The target is a HEAT repeat domain-containing protein from Methanobacterium.

Target sequence: MQAYLMGESRDPAYIPHLCEAVHDANGNVRRLSASALGKIKNPNGLDALISLLDDDKHQVRQYAAKSLGMIGDVRALPYLLKTSQDPVYYVKDSAQNAIKKIREKLTSKI

Starting nanobody (VHH), numbered sequentially along the chain: QVQLQESGGGLVQAGGSLRLSCAASGRTSSIDGMAWFRQTPGKEREFVAAIVLDIGSTLYADSVKGRLTISRGNAKNTVSLQMNVLKPDDTAVYYCAAFTSLGGRPSIYWGQGTQVTVSS

Here is the predicted structure of the unmutated complex.
């Protein structure tokens, strides 16, 4: 609940709190924190989201990949390329979509 | 902490080929991927190709698919860019990039660039 509201705020001031929450024992807390970091769209969440690409729960990996695509920072690229080989189809698909978004952002910067 | 040395640039006629190479040195154990970007004067750097070093997965810009090929070199932390059927639009400074996780922080290190000039 708190992570959801922090994401909806779009306020970067919540990023340190969300980066702590990505280590929570509860997978739903980690997933919601990943989603919130994507909504805020700030590179300061990048480290935390990349770490979640190796999470034990596929829904956490899926949302981390989605949020990295929303941020669109090229530094995520090799980690998303690795995640595009994930055994779970939805994680693989989310990584591929995130890669597409990053490429589109790089191509449109003129 | 990571240094990149590009080589293989030069002048070539349209339709020709070049092979660029990039070798990383320094704290190379943290390099997770390598890439090529290119830049023409007055424009921002444009992504060309990337490779994940441990698994070999690759990604290409649409404008270069089928003509340019990134691959791992014989030496560790070395990549090459085979450039075939070159067009005048491929004229640019080509930069090698290394994606690192030093200290748990994702960072990009850049080479100094190598000029590729394609004449018609």
């Amino acid at each position: 609940m708190q992570a959801y509201l922090m994401g909806e705020s779009r306020d970067p001031a919540y990023i340190p709190h969300l980066c702590e929450a990505v280590h929570d024992a509860n997978g739903n807390v980690r997933r919601l924190s990943a989603s919130a970091l994507g909504k805020i769209k700030n590179p300061n969440g990048l480290d935390a989201l990349i770490s979640l690409l190796d999470d034990d729960k596929h829904q956490v990996r899926q949302y981390a990949a989605k949020s990295l695509g929303m941020i669109g920072d090229v530094r995520a690229l090799p980690y998303l390329l690795k995640t595009s080989q994930d055994p779970v189809y939805y994680v693989k698909d989310s990584a591929q979509n995130a890669i597409k978004k990053i490429r589109e952002k790089l191509t449109s910067k003129i | 902490q990571v240094q990149l040395q590009e080589s293989g640039g030069g002048l070539v006629q349209a339709g020709g080929s070049l092979r660029l190479s990039c070798a990383a040195s320094g704290r190379t154990s943290s390099i997770d991927g390598m890439a090529w970007f290119r830049q023409t004067p007055g424009k921002e750097r444009e992504f060309v190709a990337a490779i994940v070093l441990d698994i070999g997965s690759t990604l290409y810009a649409d404008s270069v698919k089928g003509r340019l090929t990134i691959s791992r070199g014989n030496a560790k932390n070395t990549v090459s860019l085979q450039m075939n059927v070159l067009k005048p639009d491929d004229t640019a400074v080509y930069y090698c990039a290394a994606f690192t996780s030093l200290g748990g922080r994702p960072s990009i290190y850049w080479g100094q660039g190598t000029q590729v000039t394609v004449s018609s």

All structures and binding effects described here are predicted by computation, not measured in experiments.

The first design makes the binder mutations Leu59Met and Gly104Asn. In the starting nanobody, Leu59 in CDR2 nestles among target Leu77, Leu81, Ile99 and Arg103, while Gly104 in CDR3 grazes target Asp47. The pair is predicted to be strongly deleterious, so the start remains the reference, the best design so far. No reliable binding pose emerges. Flexible methionine may fit the hydrophobic patch less well than branched leucine, or the loop may need glycine's freedom.

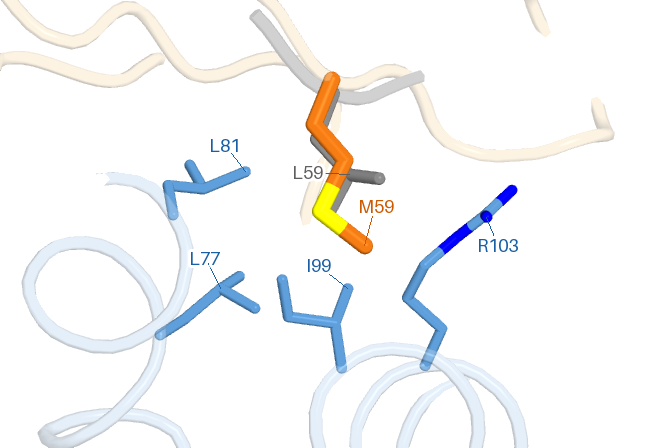
Leu59Met beside target Leu77, Leu81, Ile99 and Arg103, with the old side chain gray, the new one orange and target residues blue. In every panel, a dashed line is a polar contact in that particular model; the text counts only contacts that most of the models share.

Phe99Tyr and Pro106Val both alter CDR3. Phe99 contacts target Val74, Arg75 and Pro78, and Pro106 lies against target Leu46, Asp47, Ile50 and Arg75. The combination is predicted to be neutral and is not kept. Val106 forms a backbone hydrogen bond to target Asp47 and touches Ile50 and Tyr79. Target Val74 trades binder residue 99 for framework Phe37, and binder Leu59 loses target Leu77. The gains and losses may simply cancel.

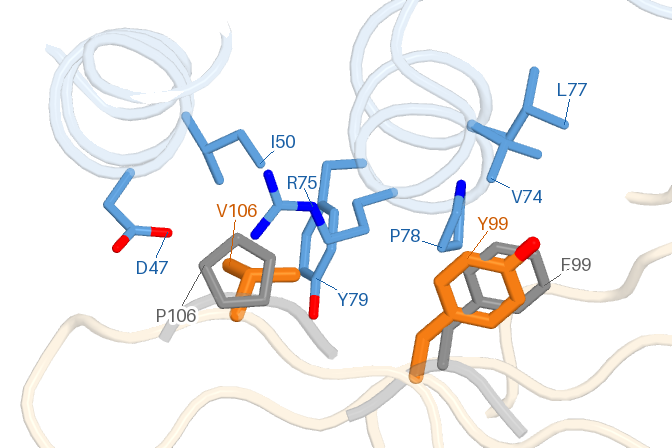
Pro106Val and Phe99Tyr with target Asp47, Ile50, Val74, Arg75, Pro78 and Tyr79.

The next design pairs Val52Ile in CDR2 with Arg105Tyr in CDR3. Val52 rests on target Pro78 and Leu81, whereas Arg105 only brushes target Asp47. It greatly underperforms the reference in silico and cannot be placed on the target with confidence. An extra methyl group might crowd position 52, but losing the arginine's charge could also matter.

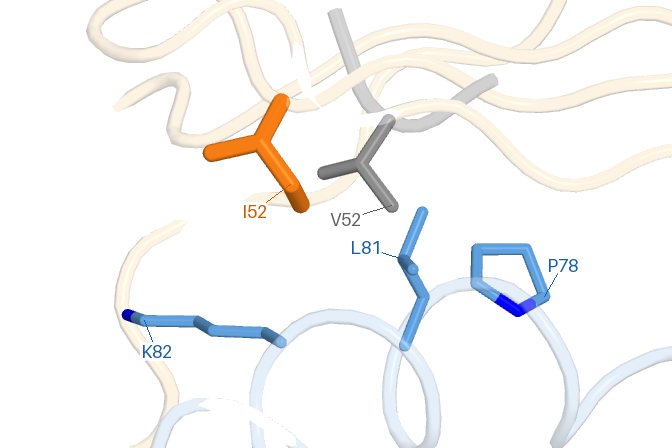
Val52Ile next to target Pro78, Leu81 and Lys82.

Leu59Phe and Ile108Phe put aromatic rings in place of the leucine facing the target's Leu77 and Leu81 patch and the CDR3 isoleucine lying along target Arg75. The predicted effect is strongly deleterious. There is no dependable pose to inspect, although either ring could plausibly be too bulky for its site.

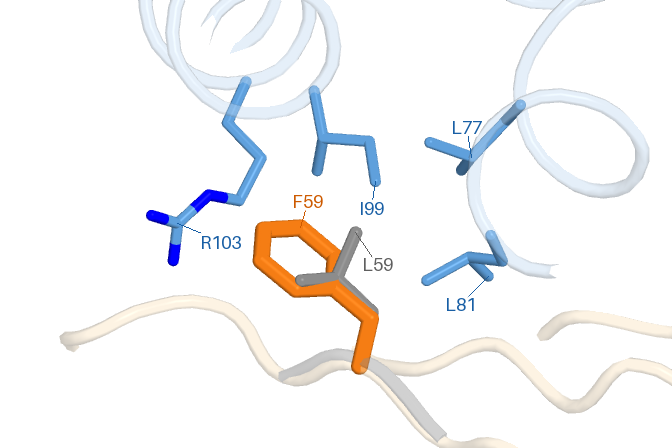
Leu59Phe overlaid on the reference pose, with target Leu77, Leu81, Ile99 and Arg103.

Another design combines Leu59Phe, at the same hydrophobic patch, with Arg105Tyr, where the arginine skims target Asp47. In silico it underperforms by a wide margin, and its binding mode is unresolved. Both mutations have appeared with other partners and fared similarly, which casts suspicion on each without isolating either.

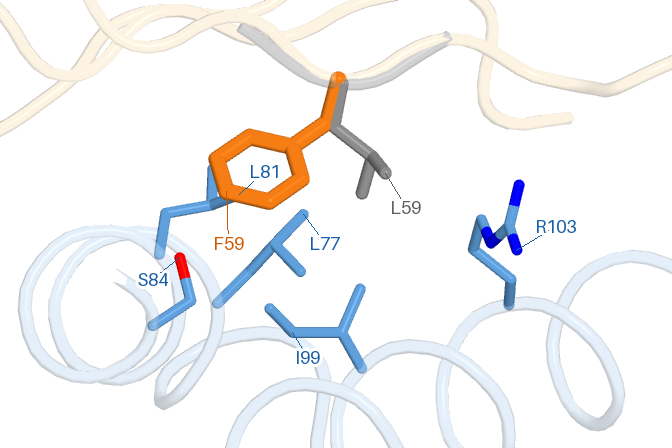
Leu59Phe overlaid on the reference pose, with target Leu77, Leu81, Ser84, Ile99 and Arg103.

Val52Leu and Gly104Ser change the binder valine over target Pro78 and Leu81 and the glycine near target Asp47. Together they are predicted to be highly deleterious. The pose shifts: Leu52 meets target Leu81 and Lys82 but leaves Pro78, and Ser104 finds no lasting partner. Binder Asp32 also loses target Tyr79, and binder Glu44 loses target Lys109. As with isoleucine, a side chain larger than valine at position 52 may disturb the fit, though the serine could contribute.

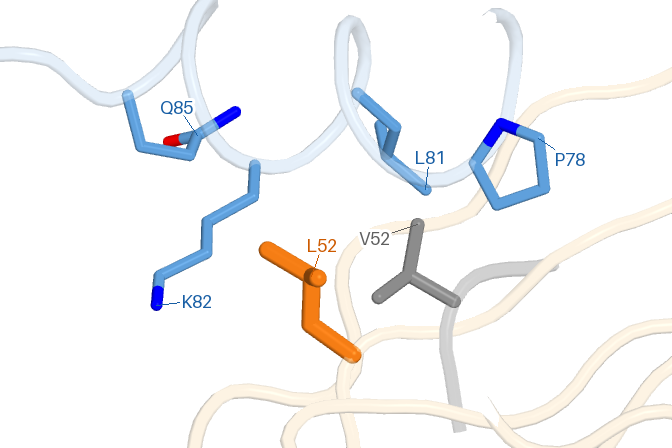
Val52Leu among target Pro78, Leu81, Lys82 and Gln85.

In CDR3, Ser101Thr replaces a serine that lightly touches target Tyr79, and Pro106Leu replaces the proline against target Leu46, Asp47, Ile50 and Arg75. This design substantially underperforms in silico. Thr101 sits against target Tyr79, and Leu106 reaches target Leu46, Ile50, Arg75 and Tyr79 but not Asp47. The hydrogen bond seen with valine is absent, yet the contacts do not readily explain so large a drop.

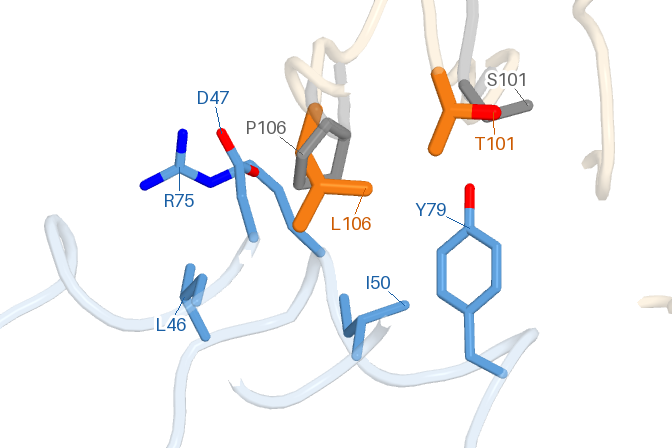
Pro106Leu and Ser101Thr with target Leu46, Asp47, Ile50, Arg75 and Tyr79.

Asp32Phe in CDR1 comes with Ile55Val in CDR2. Asp32 touches and hydrogen-bonds to target Tyr79, and Ile55 leans on target Lys82. The design outperforms the reference in silico and replaces it. In a shifted pose, Phe32 spans target Pro78, Tyr79 and Lys82, while Val55 just reaches target Gln85. Binder Phe37 and Phe47 gain target Val74, and binder Ala50 gains target Pro78. Binder Glu44, Phe47 and Val52 lose target Lys109, Leu106 and Pro78, respectively. The ring's broad nonpolar contact probably outweighs the lost hydrogen bond, but its effect cannot be separated from that of Ile55Val.

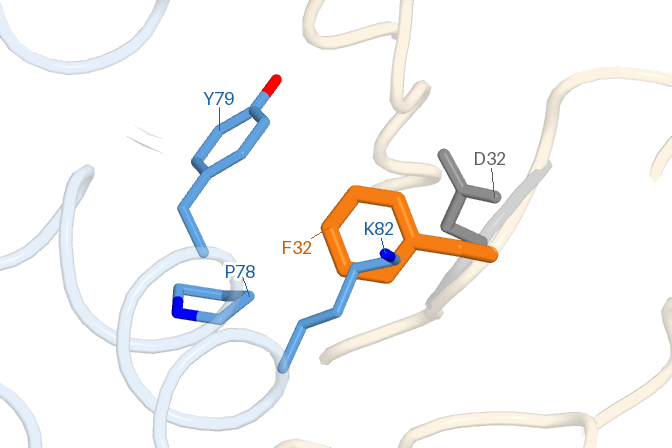
Asp32Phe with target Pro78, Tyr79 and Lys82, the earlier binder overlaid on the variant's pose.

On this background, Gly104Ser and Ile108Leu alter a glycine that now grazes target Ser51 and an isoleucine contacting target Arg75 and Tyr79. The mutations are predicted to be strongly deleterious, and no trustworthy complex results. Glycine can adopt backbone angles that other residues disfavor, so serine may distort CDR3, although leucine's different branching is another possible cause.

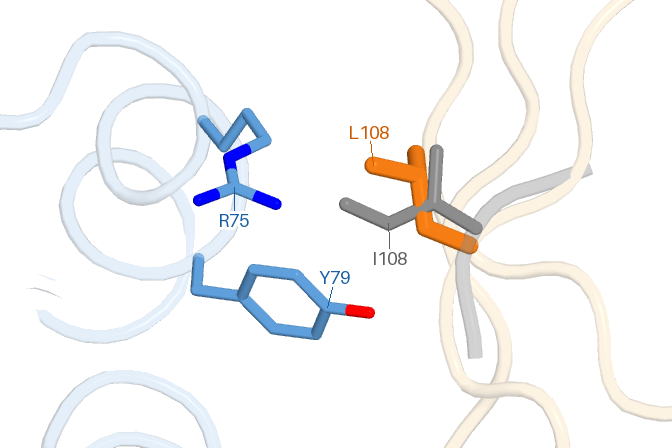
Ile108Leu overlaid on the reference pose, with target Arg75 and Tyr79.

Ile108Leu is next paired with Pro106Val. In the reference, Pro106 touches target Asp47, Ile50 and Tyr79, and Ile108 touches target Arg75 and Tyr79. This pairing is predicted to be beneficial, and both mutations are carried forward. Val106 makes a backbone hydrogen bond to target Asp47 and contacts Ile50, Arg75 and Tyr79, while Leu108 keeps only target Arg75.

The pose moves again, restoring binder Glu44 to target Lys109, binder Val52 to target Pro78, and a salt bridge from binder Asp54 to target Lys82. The recently gained binder Phe47 and Ala50 contacts disappear, as does a hydrogen bond from binder Asp62 to target Thr107. Valine has the backbone NH that proline lacks, which may help, though its neutral result alongside Phe99Tyr suggests that context matters. Since Leu108 is tolerated here, Gly104Ser looks the likelier problem in the preceding design.

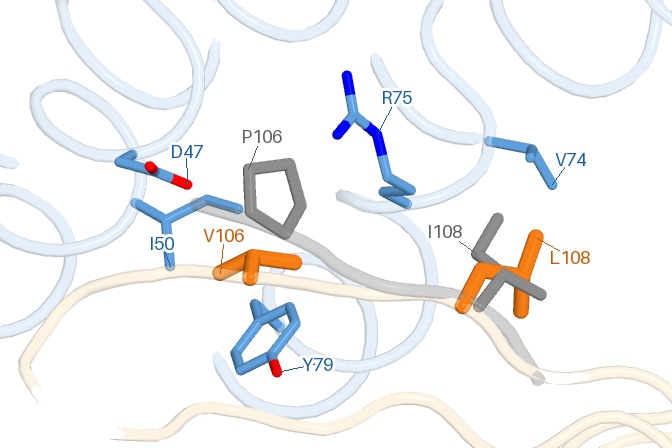
Pro106Val and Ile108Leu with target Asp47, Ile50, Val74, Arg75 and Tyr79, the earlier binder overlaid on the variant's pose.

Gly33Asp in CDR1 and Arg105Met in CDR3 change residues with only glancing contacts, to target Pro78 and Asp47 respectively. The design underperforms heavily in silico, with no well-defined pose. Aspartate may bring an unpaired charge up against the nonpolar proline, while methionine removes a positive charge near an acidic target residue.

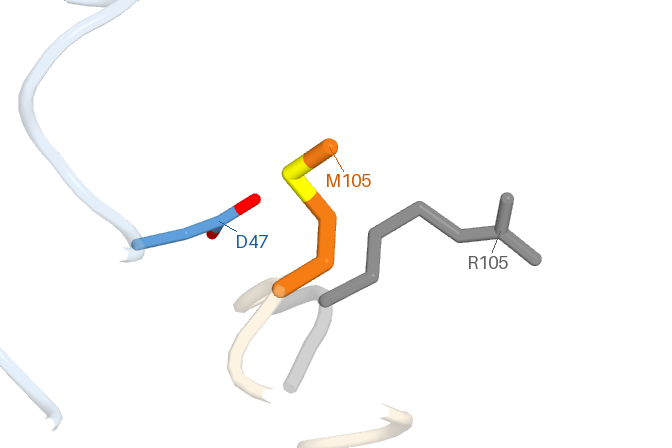
Arg105Met overlaid on the reference pose, near target Asp47.

Val55Pro and Arg105Tyr replace a valine now resting on target Lys82 and the arginine at the edge of target Asp47. A strongly deleterious effect is predicted, and the nanobody's placement is uncertain. Proline could strain the CDR2 turn. However, every design lacking Arg105 has fared poorly, so that residue may matter more than its slight contact suggests.

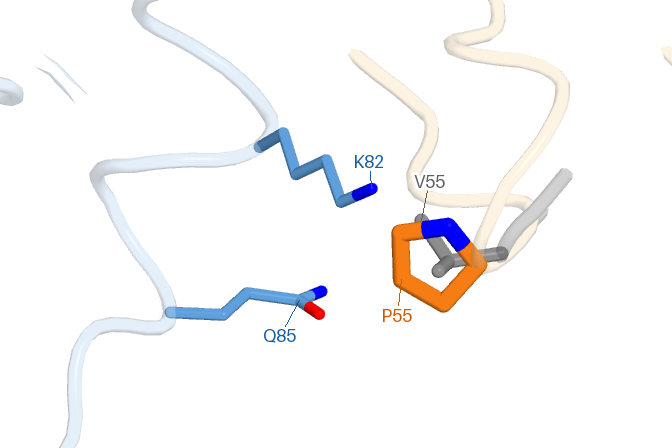
Val55Pro overlaid on the reference pose, with target Lys82 and Gln85.

Thr100Asp and Gly104Glu add acidic side chains to CDR3. Thr100 has a backbone hydrogen bond to target Tyr79, and Gly104 lies just within reach of target Asp47. In silico, the result far underperforms the reference and gives no convincing pose. Repulsion from target Asp47 is plausible, but uncharged replacements for Gly104 also accompany large losses, making limited room or loop geometry a more general explanation.

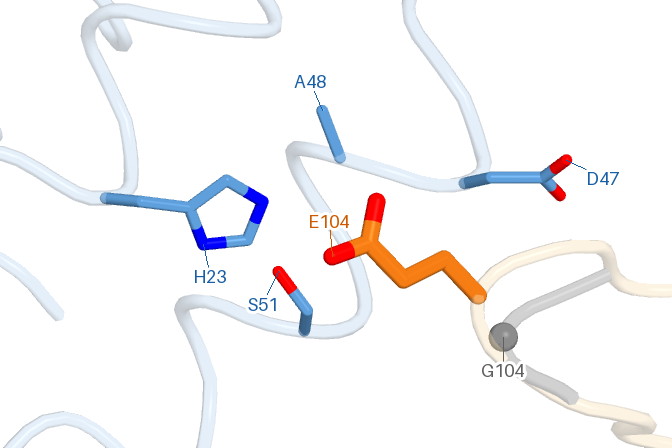
Gly104Glu overlaid on the reference pose, with target His23, Asp47, Ala48 and Ser51.

Val55Ile restores the starting residue beside target Lys82, and Ser101Arg replaces a serine now in contact with target Tyr79. The pair is predicted to be beneficial, and this design becomes the reference. Ile55 stays on target Lys82, while Arg101 touches target Ile50 as well as Tyr79. Arginine's long side chain may bridge these residues, with its charge suiting the nearby acidic surface. The larger isoleucine may also contribute.

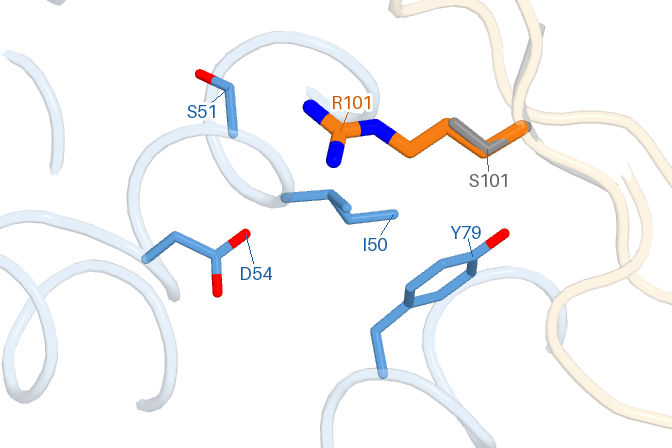
Ser101Arg with target Ile50, Ser51, Asp54 and Tyr79.

Phe32Leu and Arg101Met exchange the ring covering target Pro78, Tyr79 and Lys82 and the arginine across target Ile50 and Tyr79. The design markedly underperforms in silico. Leu32 retains only target Tyr79, whereas Met101 keeps both of the arginine's partners. Reduced coverage at position 32 is the visible change and a likely cause, though the missing charge at 101 may matter too.

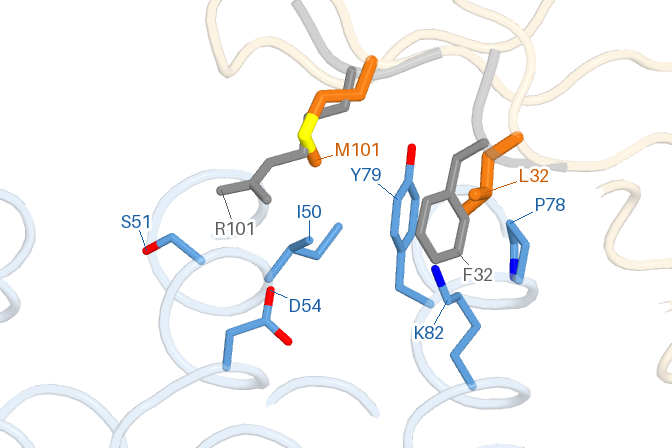
Arg101Met and Phe32Leu with target Ile50, Ser51, Asp54, Pro78, Tyr79 and Lys82.

Arg101Ser and Val106Pro return two CDR3 positions to their starting residues. Arg101 and Val106 both contact target Ile50 and Tyr79, and Val106 has the backbone hydrogen bond to target Asp47. The reversions are predicted to be strongly deleterious. Ser101 scarcely reaches target Tyr79, and Pro106 meets target Leu46, Asp47 and Ile50 without the hydrogen bond. Binder Val52 also loses target Lys82. The lost bond and thinner coverage of target Tyr79 probably both contribute.

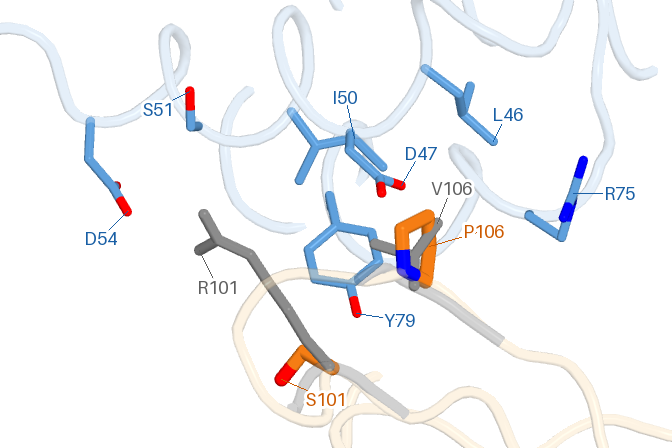
Val106Pro and Arg101Ser with target Leu46, Asp47, Ile50, Arg75 and Tyr79.

The best design overall is the reference established by Val55Ile and Ser101Arg. It differs from the start by Asp32Phe, Ser101Arg, Pro106Val and Ile108Leu, far outperforms it in silico, and has a confidently predicted interface.

Final sequence: QVQLQESGGGLVQAGGSLRLSCAASGRTSSIFGMAWFRQTPGKEREFVAAIVLDIGSTLYADSVKGRLTISRGNAKNTVSLQMNVLKPDDTAVYYCAAFTRLGGRVSLYWGQGTQVTVSS

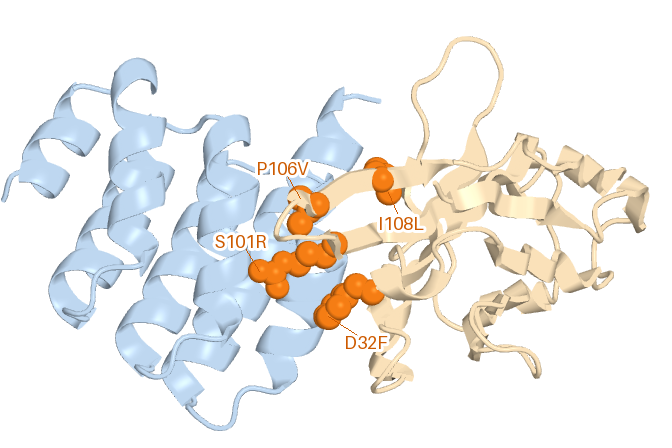
The final complex, with the target pale blue, the binder pale orange and side chains that differ from the start as orange spheres.

For this target, the predictions favor close coverage of the helical surface around its Ile50, Pro78, Tyr79 and Lys82. On the binder, that means an aromatic ring at 32, a long, positively charged arginine at 101, and a valine at 106 with a backbone hydrogen bond to target Asp47. Compact Val52 suits target Pro78 and Leu81, and Leu59 suits the target patch of Leu77, Leu81, Ile99 and Arg103. Nonpolar binder residues Ile55, Phe99 and Leu108 lie along the target's Lys82 and Arg75, with framework Phe37 and Phe47 covering target Val74 and Leu77. Binder Asp54 and Asp62 supply salt bridges to target Lys82 and Arg103, and binder Thr100 keeps its backbone hydrogen bond to target Tyr79.

The predictions disfavor designs that enlarge binder Val52, replace Leu59, Gly104 or Arg105, put leucine at 32 or 106, or introduce proline at 55, phenylalanine at 108 or acids at 33 or 100. Because the mutations come in pairs, these preferences are inferences, best supported where a pattern recurs. The recurring losses with changes to Gly104 and Arg105 favor preserving both, even though they hardly contact the target.